Engineer: The target is an Acb2/Tad1 hairpin domain-containing protein from Alphaproteobacteria: MAEFNSTDDKRAENSGARSKYRELTQHEKDLIDAVKKSGDCFIGEMRELIMEKSQASREFSLAITHMEDAVMRAVRGITQ

The starting design is a 74-residue minibinder: SQAEEDNRKAREMPKLFLAKVRETFERDGEVTEADVDRIADEVAQAFGPGNELVQILLVLLKYAMEVLSKILNQ

The predicted pose of the binder on its target:
Amino acid sequence: MAEFNSTDDKRAENSGARSKYRELTQHEKDLIDAVKKSGDCFIGEMRELIMEKSQASREFSLAITHMEDAVMRAVRGITQ
Amino acid sequence: SQAEEDNRKAREMPKLFLAKVRETFERDGEVTEADVDRIADEVAQAFGPGNELVQILLVLLKYAMEVLSKILNQ
């Protein structure tokens, strides 16, 4: 009965209709975190290569940008 | 815990993958698509090819290396 917590004034109709706006599950959060950390590790390695081969720094910077895009796409795929 | 294992894979897989890429690059002066595919297989075997996160991370790493490989070969 309580319930209804909302019933009287229905102001309490924040009764938890959370369908399409639900938060991510813990599994999804863990996968996303892992994907982002893996992308960061890859990017860190690319930055080390930039320090070793400065002539190629623009190319490695482009690879970093593409990895960032790939991470965003993977995150979207995890949350389908 | 599962999250700790996932974080370990997330850090260790790129390191092993790129170590193998670097070794190939230092020996041959290039990294081909066949090299990337073979390296992905080796990393998969090391971390468990049936694991969901392993497969997601390999897709990510292969994608980034295909782009990087094209950039390096220019």
């Amino acid at each position: 009965m309580a319930e209804f917590n909302s019933t009287d004034d229905k102001r309490a109709e924040n009764s938890g209709a959370r369908s399409k706006y639900r938060e991510l599950t813990q599994h999804e959060k863990d996968l996303i975190d892992a994907v982002k950390k893996s992308g960061d590790c890859f990017i860190g390695e690319m930055r080390e290569l930039i320090m070793e081969k400065s002539q190629a720094s623009r190319e490695f910077s482009l690879a970093i940008t593409h990895m960032e895009d790939a991470v965003m796409r993977a995150v979207r795929g995890i949350t389908q | 815990s599962q999250a700790e294992e996932d974080n370990r894979k997330a850090r260790e897989m790129p390191k092993l993958f790129l170590a193998k890429v670097r070794e190939t690059f230092e020996r041959d002066g290039e990294v081909t698509e066949a090299d990337v595919d073979r390296i992905a297989d080796e990393v998969a075997q090391a971390f468990g090819p049936g694991n969901e996160l392993v497969q997601i991370l390999l897709v990510l790493l292969k994608y980034a290396m295909e782009v990087l490989s094209k950039i390096l070969n220019q």

How does it sit?

Analyst: All structures and binding effects here are computed predictions, with nothing measured experimentally. Binder helices 1 and 3 lie against the target's helices. Helix 1 runs along the target from Ala34 to Met46, while helix 3 covers a largely hydrophobic surface including target Leu31, Val35, Phe42 and Met67. Each trial modifies the best design so far, the parent sequence.

Engineer: Binder Ala10 nestles against target Ala34, Lys37 and Ser38, with a backbone hydrogen bond to that serine; binder Met65 has no lasting contact. Does binding survive A10I with M65Q intact?

Analyst: No, it is predicted to weaken greatly, and no reliable pose emerges. Branched isoleucine may crowd a close approach between helices, though M65Q could contribute.

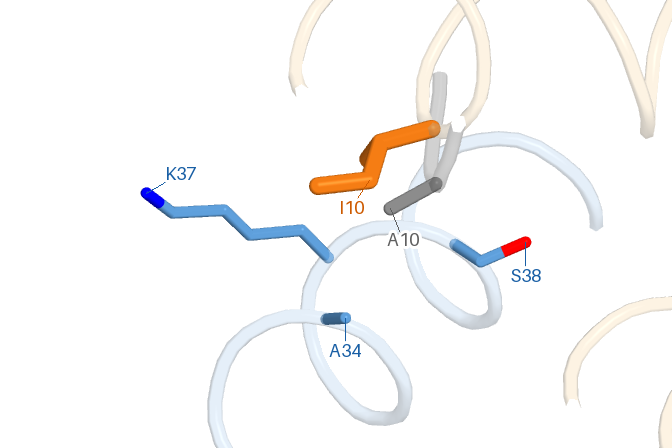
A10I beside target Ala34, Lys37 and Ser38, with the old side chain gray, the new one orange and target residues blue. Only one of the repeated predictions is pictured each time, with dashes for its possible hydrogen bonds; the discussion ignores those that don't recur across predictions.

Engineer: Binder Pro14 touches target Ser38 and Cys41, and binder Tyr63 touches target Ala70. Do P14W and Y63I render the binder less effective?

Analyst: Yes, far less effective in the prediction, with its placement uncertain. Tryptophan may be too large, or the tyrosine may be missed.

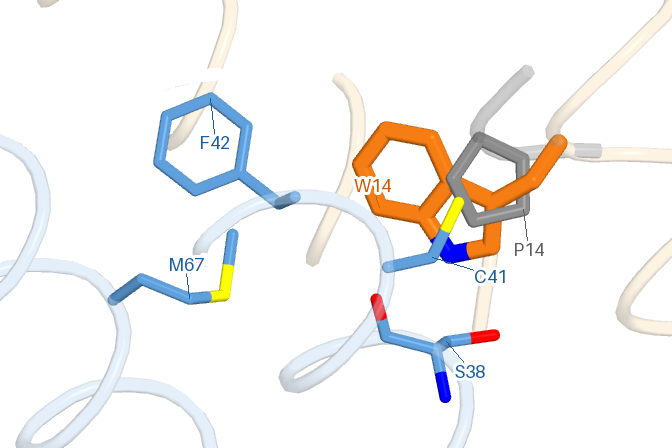
P14W with target Ser38, Cys41, Phe42 and Met67.

Engineer: Binder Lys15 meets target Cys41, and binder Leu60 rests on target Met67, Ala70 and Val71. How does K15Y with L60E look for binding?

Analyst: Poor; predicted binding deteriorates sharply, leaving no dependable pose. Burying a charged glutamate among hydrophobic residues is a likely cost, although this trial doesn't isolate it.

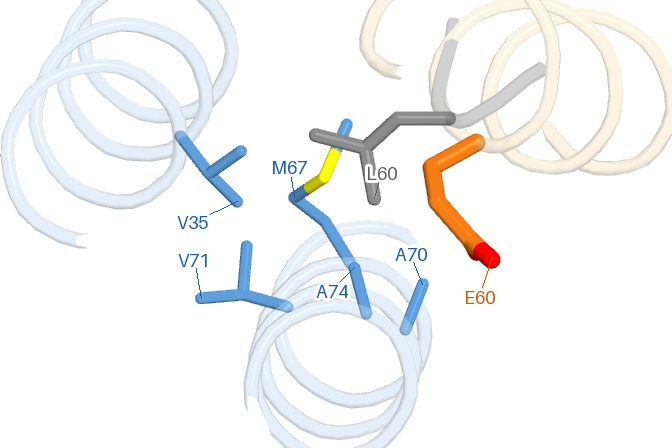
L60E laid onto the parent's pose, with target Met67, Ala70 and Val71.

Engineer: K15V replaces that same lysine, and R22N an arginine grazing target Leu49 and Glu52. With both, would the binder hold on more firmly?

Analyst: No, the computed hold is about as firm as before. Binder Val15 touches target Glu45, and binder Asn22 brushes target Lys53. Neither original side chain seems essential here. The parent sequence stays.

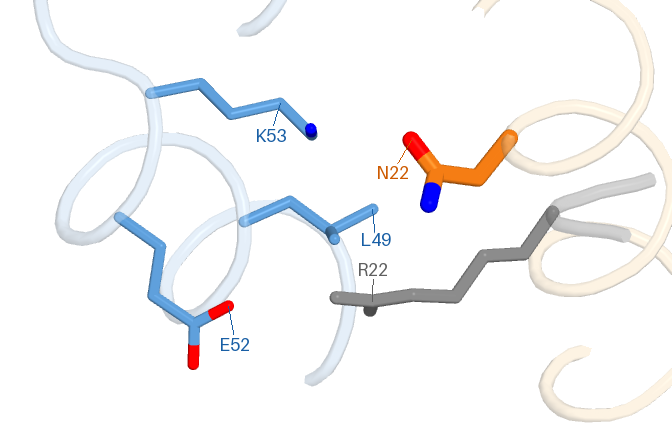
R22N with target Leu49, Glu52 and Lys53.

Engineer: The binder's own Glu52 hydrogen-bonds to target His27. Does E52L compromise recognition of the target?

Analyst: Yes, predicted recognition suffers, and the binder cannot be placed with confidence. Leucine's side chain cannot form that hydrogen bond, which probably helps position helix 3.

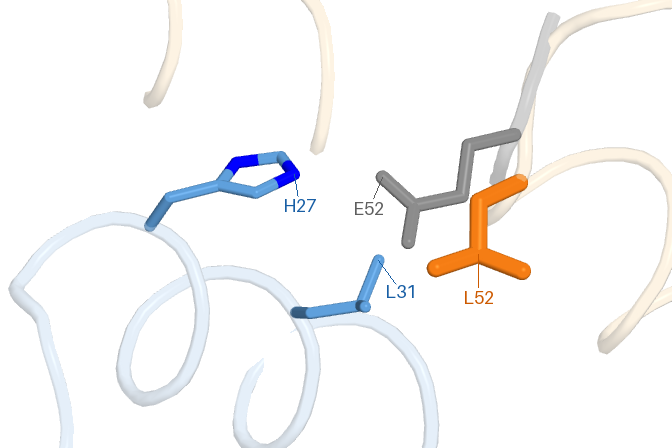
E52L with target His27 and Leu31.

Engineer: Binder Arg11 skims target Cys41, and binder Leu61 leans on target Phe42. Does binding survive R11I with L61Y?

Analyst: Yes, and it is predicted to improve greatly. Binder Tyr61 keeps the contact with target Phe42 and hydrogen-bonds to target Ser38, while binder Pro14 and Phe17 also settle against that phenylalanine. Binder Ile11 still only skims the cysteine, so the tyrosine's ring and hydroxyl offer the likelier explanation, though unproven. Both changes enter the parent sequence.

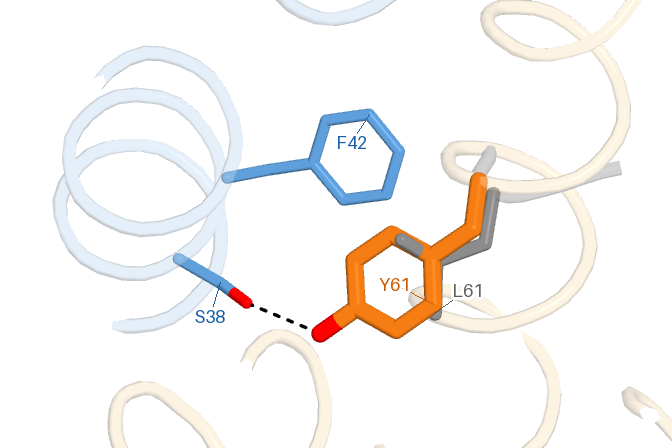
L61Y with target Ser38 and Phe42.

Engineer: Binder Ile71 now touches target Ile50. Does I71A make the binder less effective?

Analyst: No; it is modelled as about equally effective. The alanine meets target Glu59 and Phe60 instead, suggesting that bulk is dispensable here. The change isn't kept.

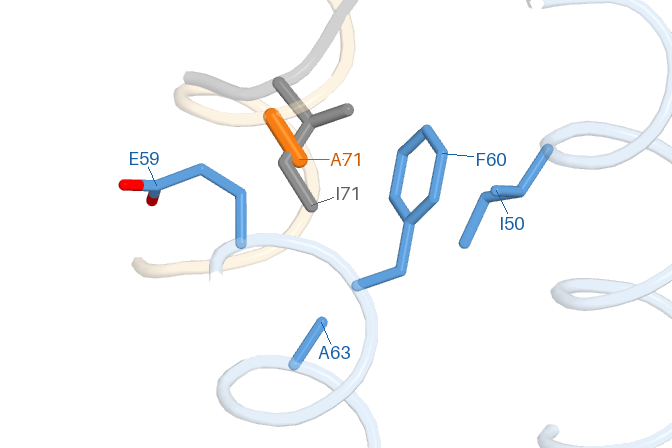
I71A with target Ile50, Glu59 and Phe60.

Engineer: Binder Glu52 bonds to target His27, and binder Leu57 lies against target Val35 and Ser38. How do E52N and L57N look?

Analyst: Poor; computed binding declines. Binder Asn52 merely grazes target Leu31. Binder Asn57 hydrogen-bonds to target Ser38, but binder Ala10 loses its backbone bond to that serine. The new bond probably cannot repay the lost bonds and hydrophobic packing.

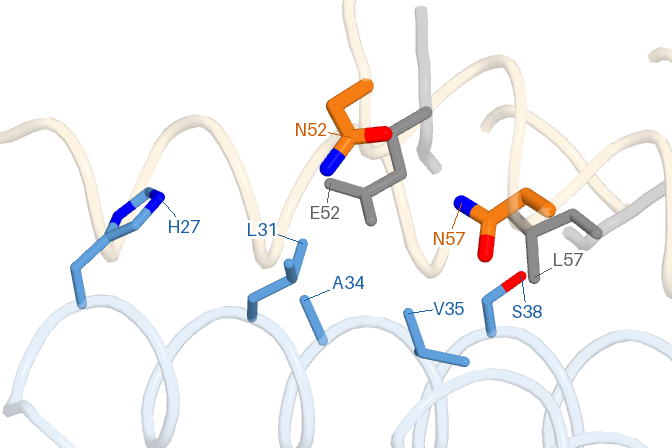
L57N and E52N with target His27, Leu31, Val35 and Ser38.

Engineer: Back to binder Ile71, against target Ile50. Would I71L give a firmer hold?

Analyst: No, about the same hold is expected. Leucine touches target Glu59, again suggesting a tolerant position. The parent sequence keeps isoleucine.

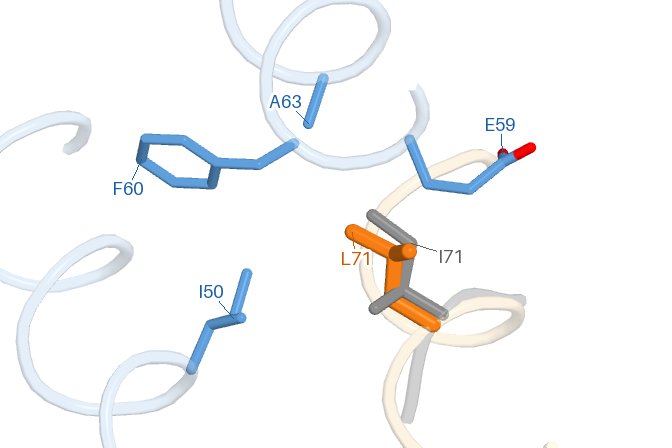
I71L with target Ile50, Glu59 and Phe60.

Engineer: Binder Phe25 contacts target Lys53, and binder Leu53 contacts target Leu31 and Ala34. Do F25L and L53A compromise recognition?

Analyst: No, predicted recognition improves, and both are carried forward. Binder Leu25 has no persistent contact, and binder Ala53 hardly reaches target Leu31. Elsewhere, binder Ala3 gains target Asp30 and binder Leu68 gains target Phe42. Smaller side chains may let the helices seat better, but neither change can be credited alone.

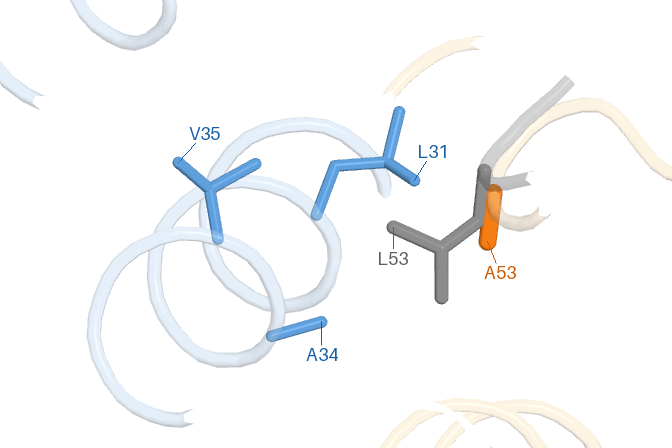
L53A with target Leu31, Ala34 and Val35.

Engineer: Binder Leu60 sits on target Met67, Ala70 and Val71. Does binding survive L60R intact?

Analyst: No, modelled binding weakens drastically, with no trustworthy pose. As with glutamate, this hydrophobic patch probably offers nothing to compensate for stripping water from a charge.

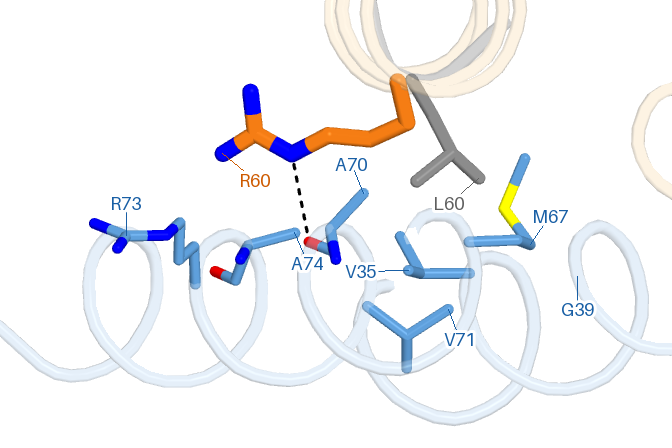
L60R with target Val35, Met67, Ala70 and Val71.

Engineer: Binder Ile11 just reaches target Cys41, and binder Glu66 just reaches target His66. Do I11V and E66F render the binder less effective?

Analyst: Yes, much less effective, by prediction. Binder Val11 contacts target Lys37 and Cys41, while binder Phe66 finds no steady partner. Binder Tyr63 loses its backbone bond to target His66, and binder Leu68 leaves target Phe42. Helix 3 may shift, but the contacts don't readily explain so large a loss.

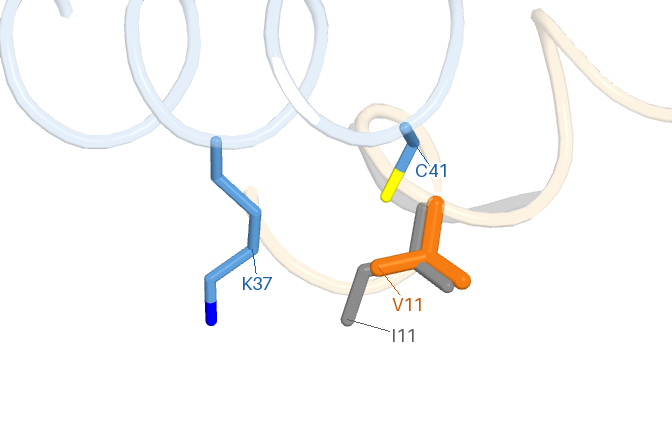
I11V with target Lys37 and Cys41.

Engineer: Take binder Leu60 again, on target Met67, Ala70 and Val71. How does L60M look?

Analyst: Promising: predicted binding improves. Methionine keeps those contacts and adds target Val35, Ser38 and Ala74, while binder Tyr63 gains packing against target Asp69. A longer, flexible, uncharged chain seems to fill the space between the target helices better. L60M joins the parent sequence.

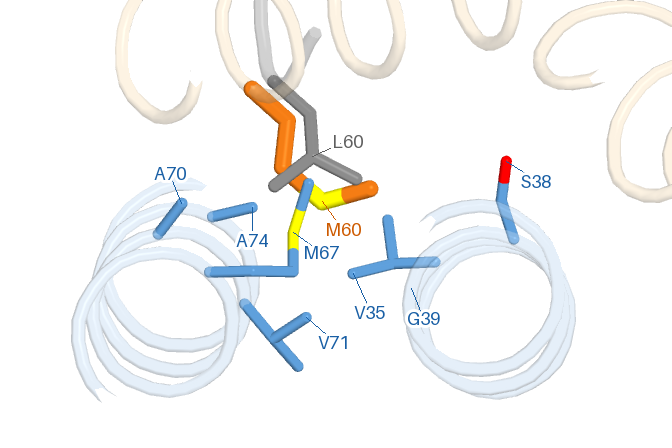
L60M with target Val35, Ser38, Met67, Ala70, Val71 and Ala74.

Engineer: Binder Asp6 brushes target Leu31 and Ala34, and binder Ala10 fits against target Ala34 and Ser38. Would D6L with A10L hold the target more firmly?

Analyst: No, far less firmly in the prediction. Binder Leu6 makes no stable contact, and binder Leu10 only grazes the alanine's partners, without the backbone bond to target Ser38. Together with the A10I trial, this suggests little room, though both involve a second change.

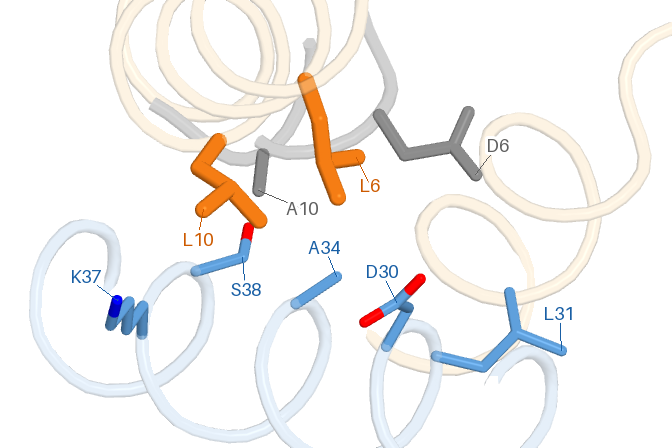
A10L and D6L with target Leu31, Ala34 and Ser38.

Engineer: Binder Leu18 covers target Phe42, Glu45 and Met46, and binder Ile71 touches target Ile50 and Glu59. Do L18Y and I71H compromise recognition?

Analyst: Yes, computed recognition is poorer. Binder Tyr18 lies on target Glu45 and Leu49, away from the phenylalanine and methionine. Binder His71 touches target Glu59 and bonds to its backbone, but leaves target Ile50. Lost hydrophobic packing at either site could be responsible.

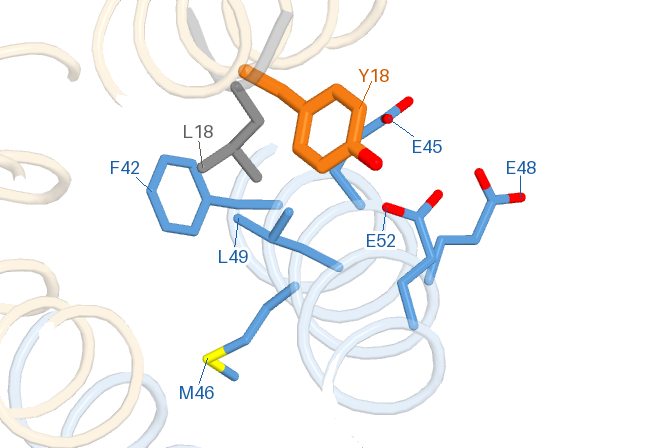
L18Y with target Phe42, Glu45, Met46 and Leu49.

Engineer: Binder Tyr63 now spans target His66, Asp69, Ala70 and Arg73, hydrogen-bonding to the aspartate and arginine. Does binding survive Y63A with L18I, which replaces that same leucine?

Analyst: No, it is expected to weaken. Binder Ala63 retains only a backbone bond to target His66, and binder Ile18 trades target Met46 for Leu49. Losing the tyrosine's network is a plausible cause, though the isoleucine may share the blame.

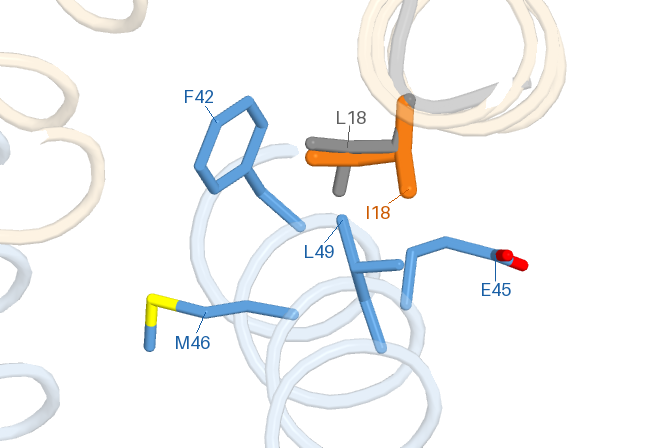
L18I with target Phe42, Glu45, Met46 and Leu49.

Engineer: Binder Lys15 now rests on target Glu45, and binder Leu18 on target Phe42, Glu45 and Met46. Do K15Y and L18Y make the binder less effective?

Analyst: Yes, predicted binding falls steeply, and there is no credible pose to inspect. Two large rings a helical turn apart may crowd this face.

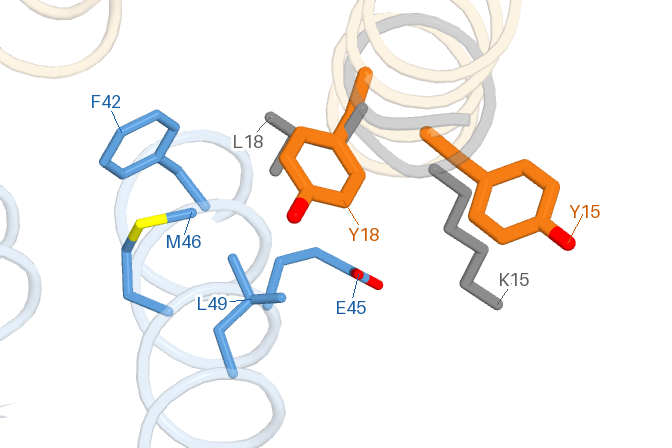
L18Y and K15Y with target Phe42, Glu45, Met46 and Leu49.

Engineer: Binder Tyr61 bonds to target Ser38 and lies against target Phe42. How does Y61W look?

Analyst: Poor; modelled binding deteriorates severely. Tryptophan keeps both interactions and even reaches target Met67, but binder Leu57 loses target Ser38 and binder Tyr63 loses packing against target His66. The larger ring may wedge its neighbours away.

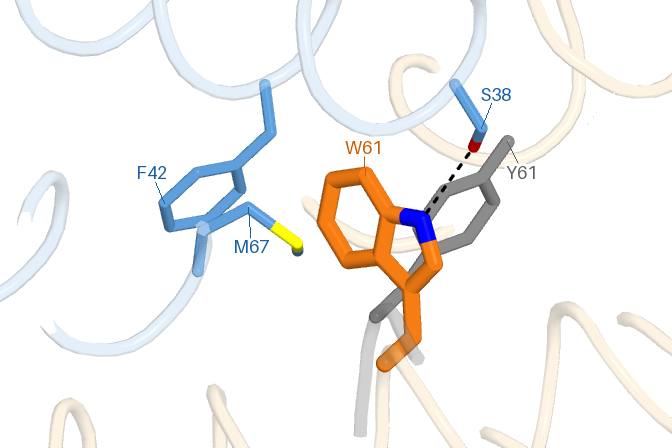
Y61W with target Ser38, Phe42 and Met67.

Engineer: Which variant ranks highest overall?

Analyst: The one carrying R11I, F25L, L53A, L60M and L61Y, which has a confidently modelled interface and far better predicted binding than the start: SQAEEDNRKAIEMPKLFLAKVRETLERDGEVTEADVDRIADEVAQAFGPGNEAVQILLVMYKYAMEVLSKILNQ

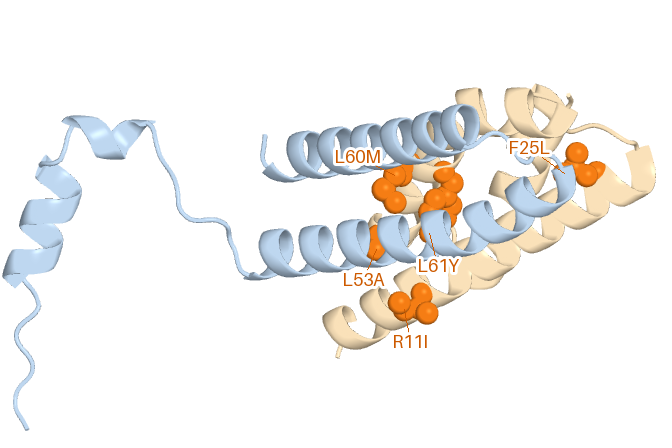
The final complex, with the target pale blue, the binder pale orange and side chains that differ from the start as orange spheres.

Engineer: What does this target want from a binder?

Analyst: The predictions favor a closely fitted hydrophobic centre supported by hydrogen bonds. On binder helix 3, that means flexible methionine at 60, between target Val35 and Met67, and tyrosine at 61, reaching target Ser38 and Phe42. They also favor binder Glu52 for its bond to target His27, and probably binder Tyr63 for target Asp69 and Arg73.

Less certainly, because the changes come in pairs, they favor small alanines at binder positions 10 and 53, and leucine at 18 against target Phe42 and Met46. Binder position 71 tolerates alanine or leucine. In the binder, they argue against charge at 60, tryptophan at 61 and leucine at 52, and probably against extra bulk at 10, 14, 15 and 18.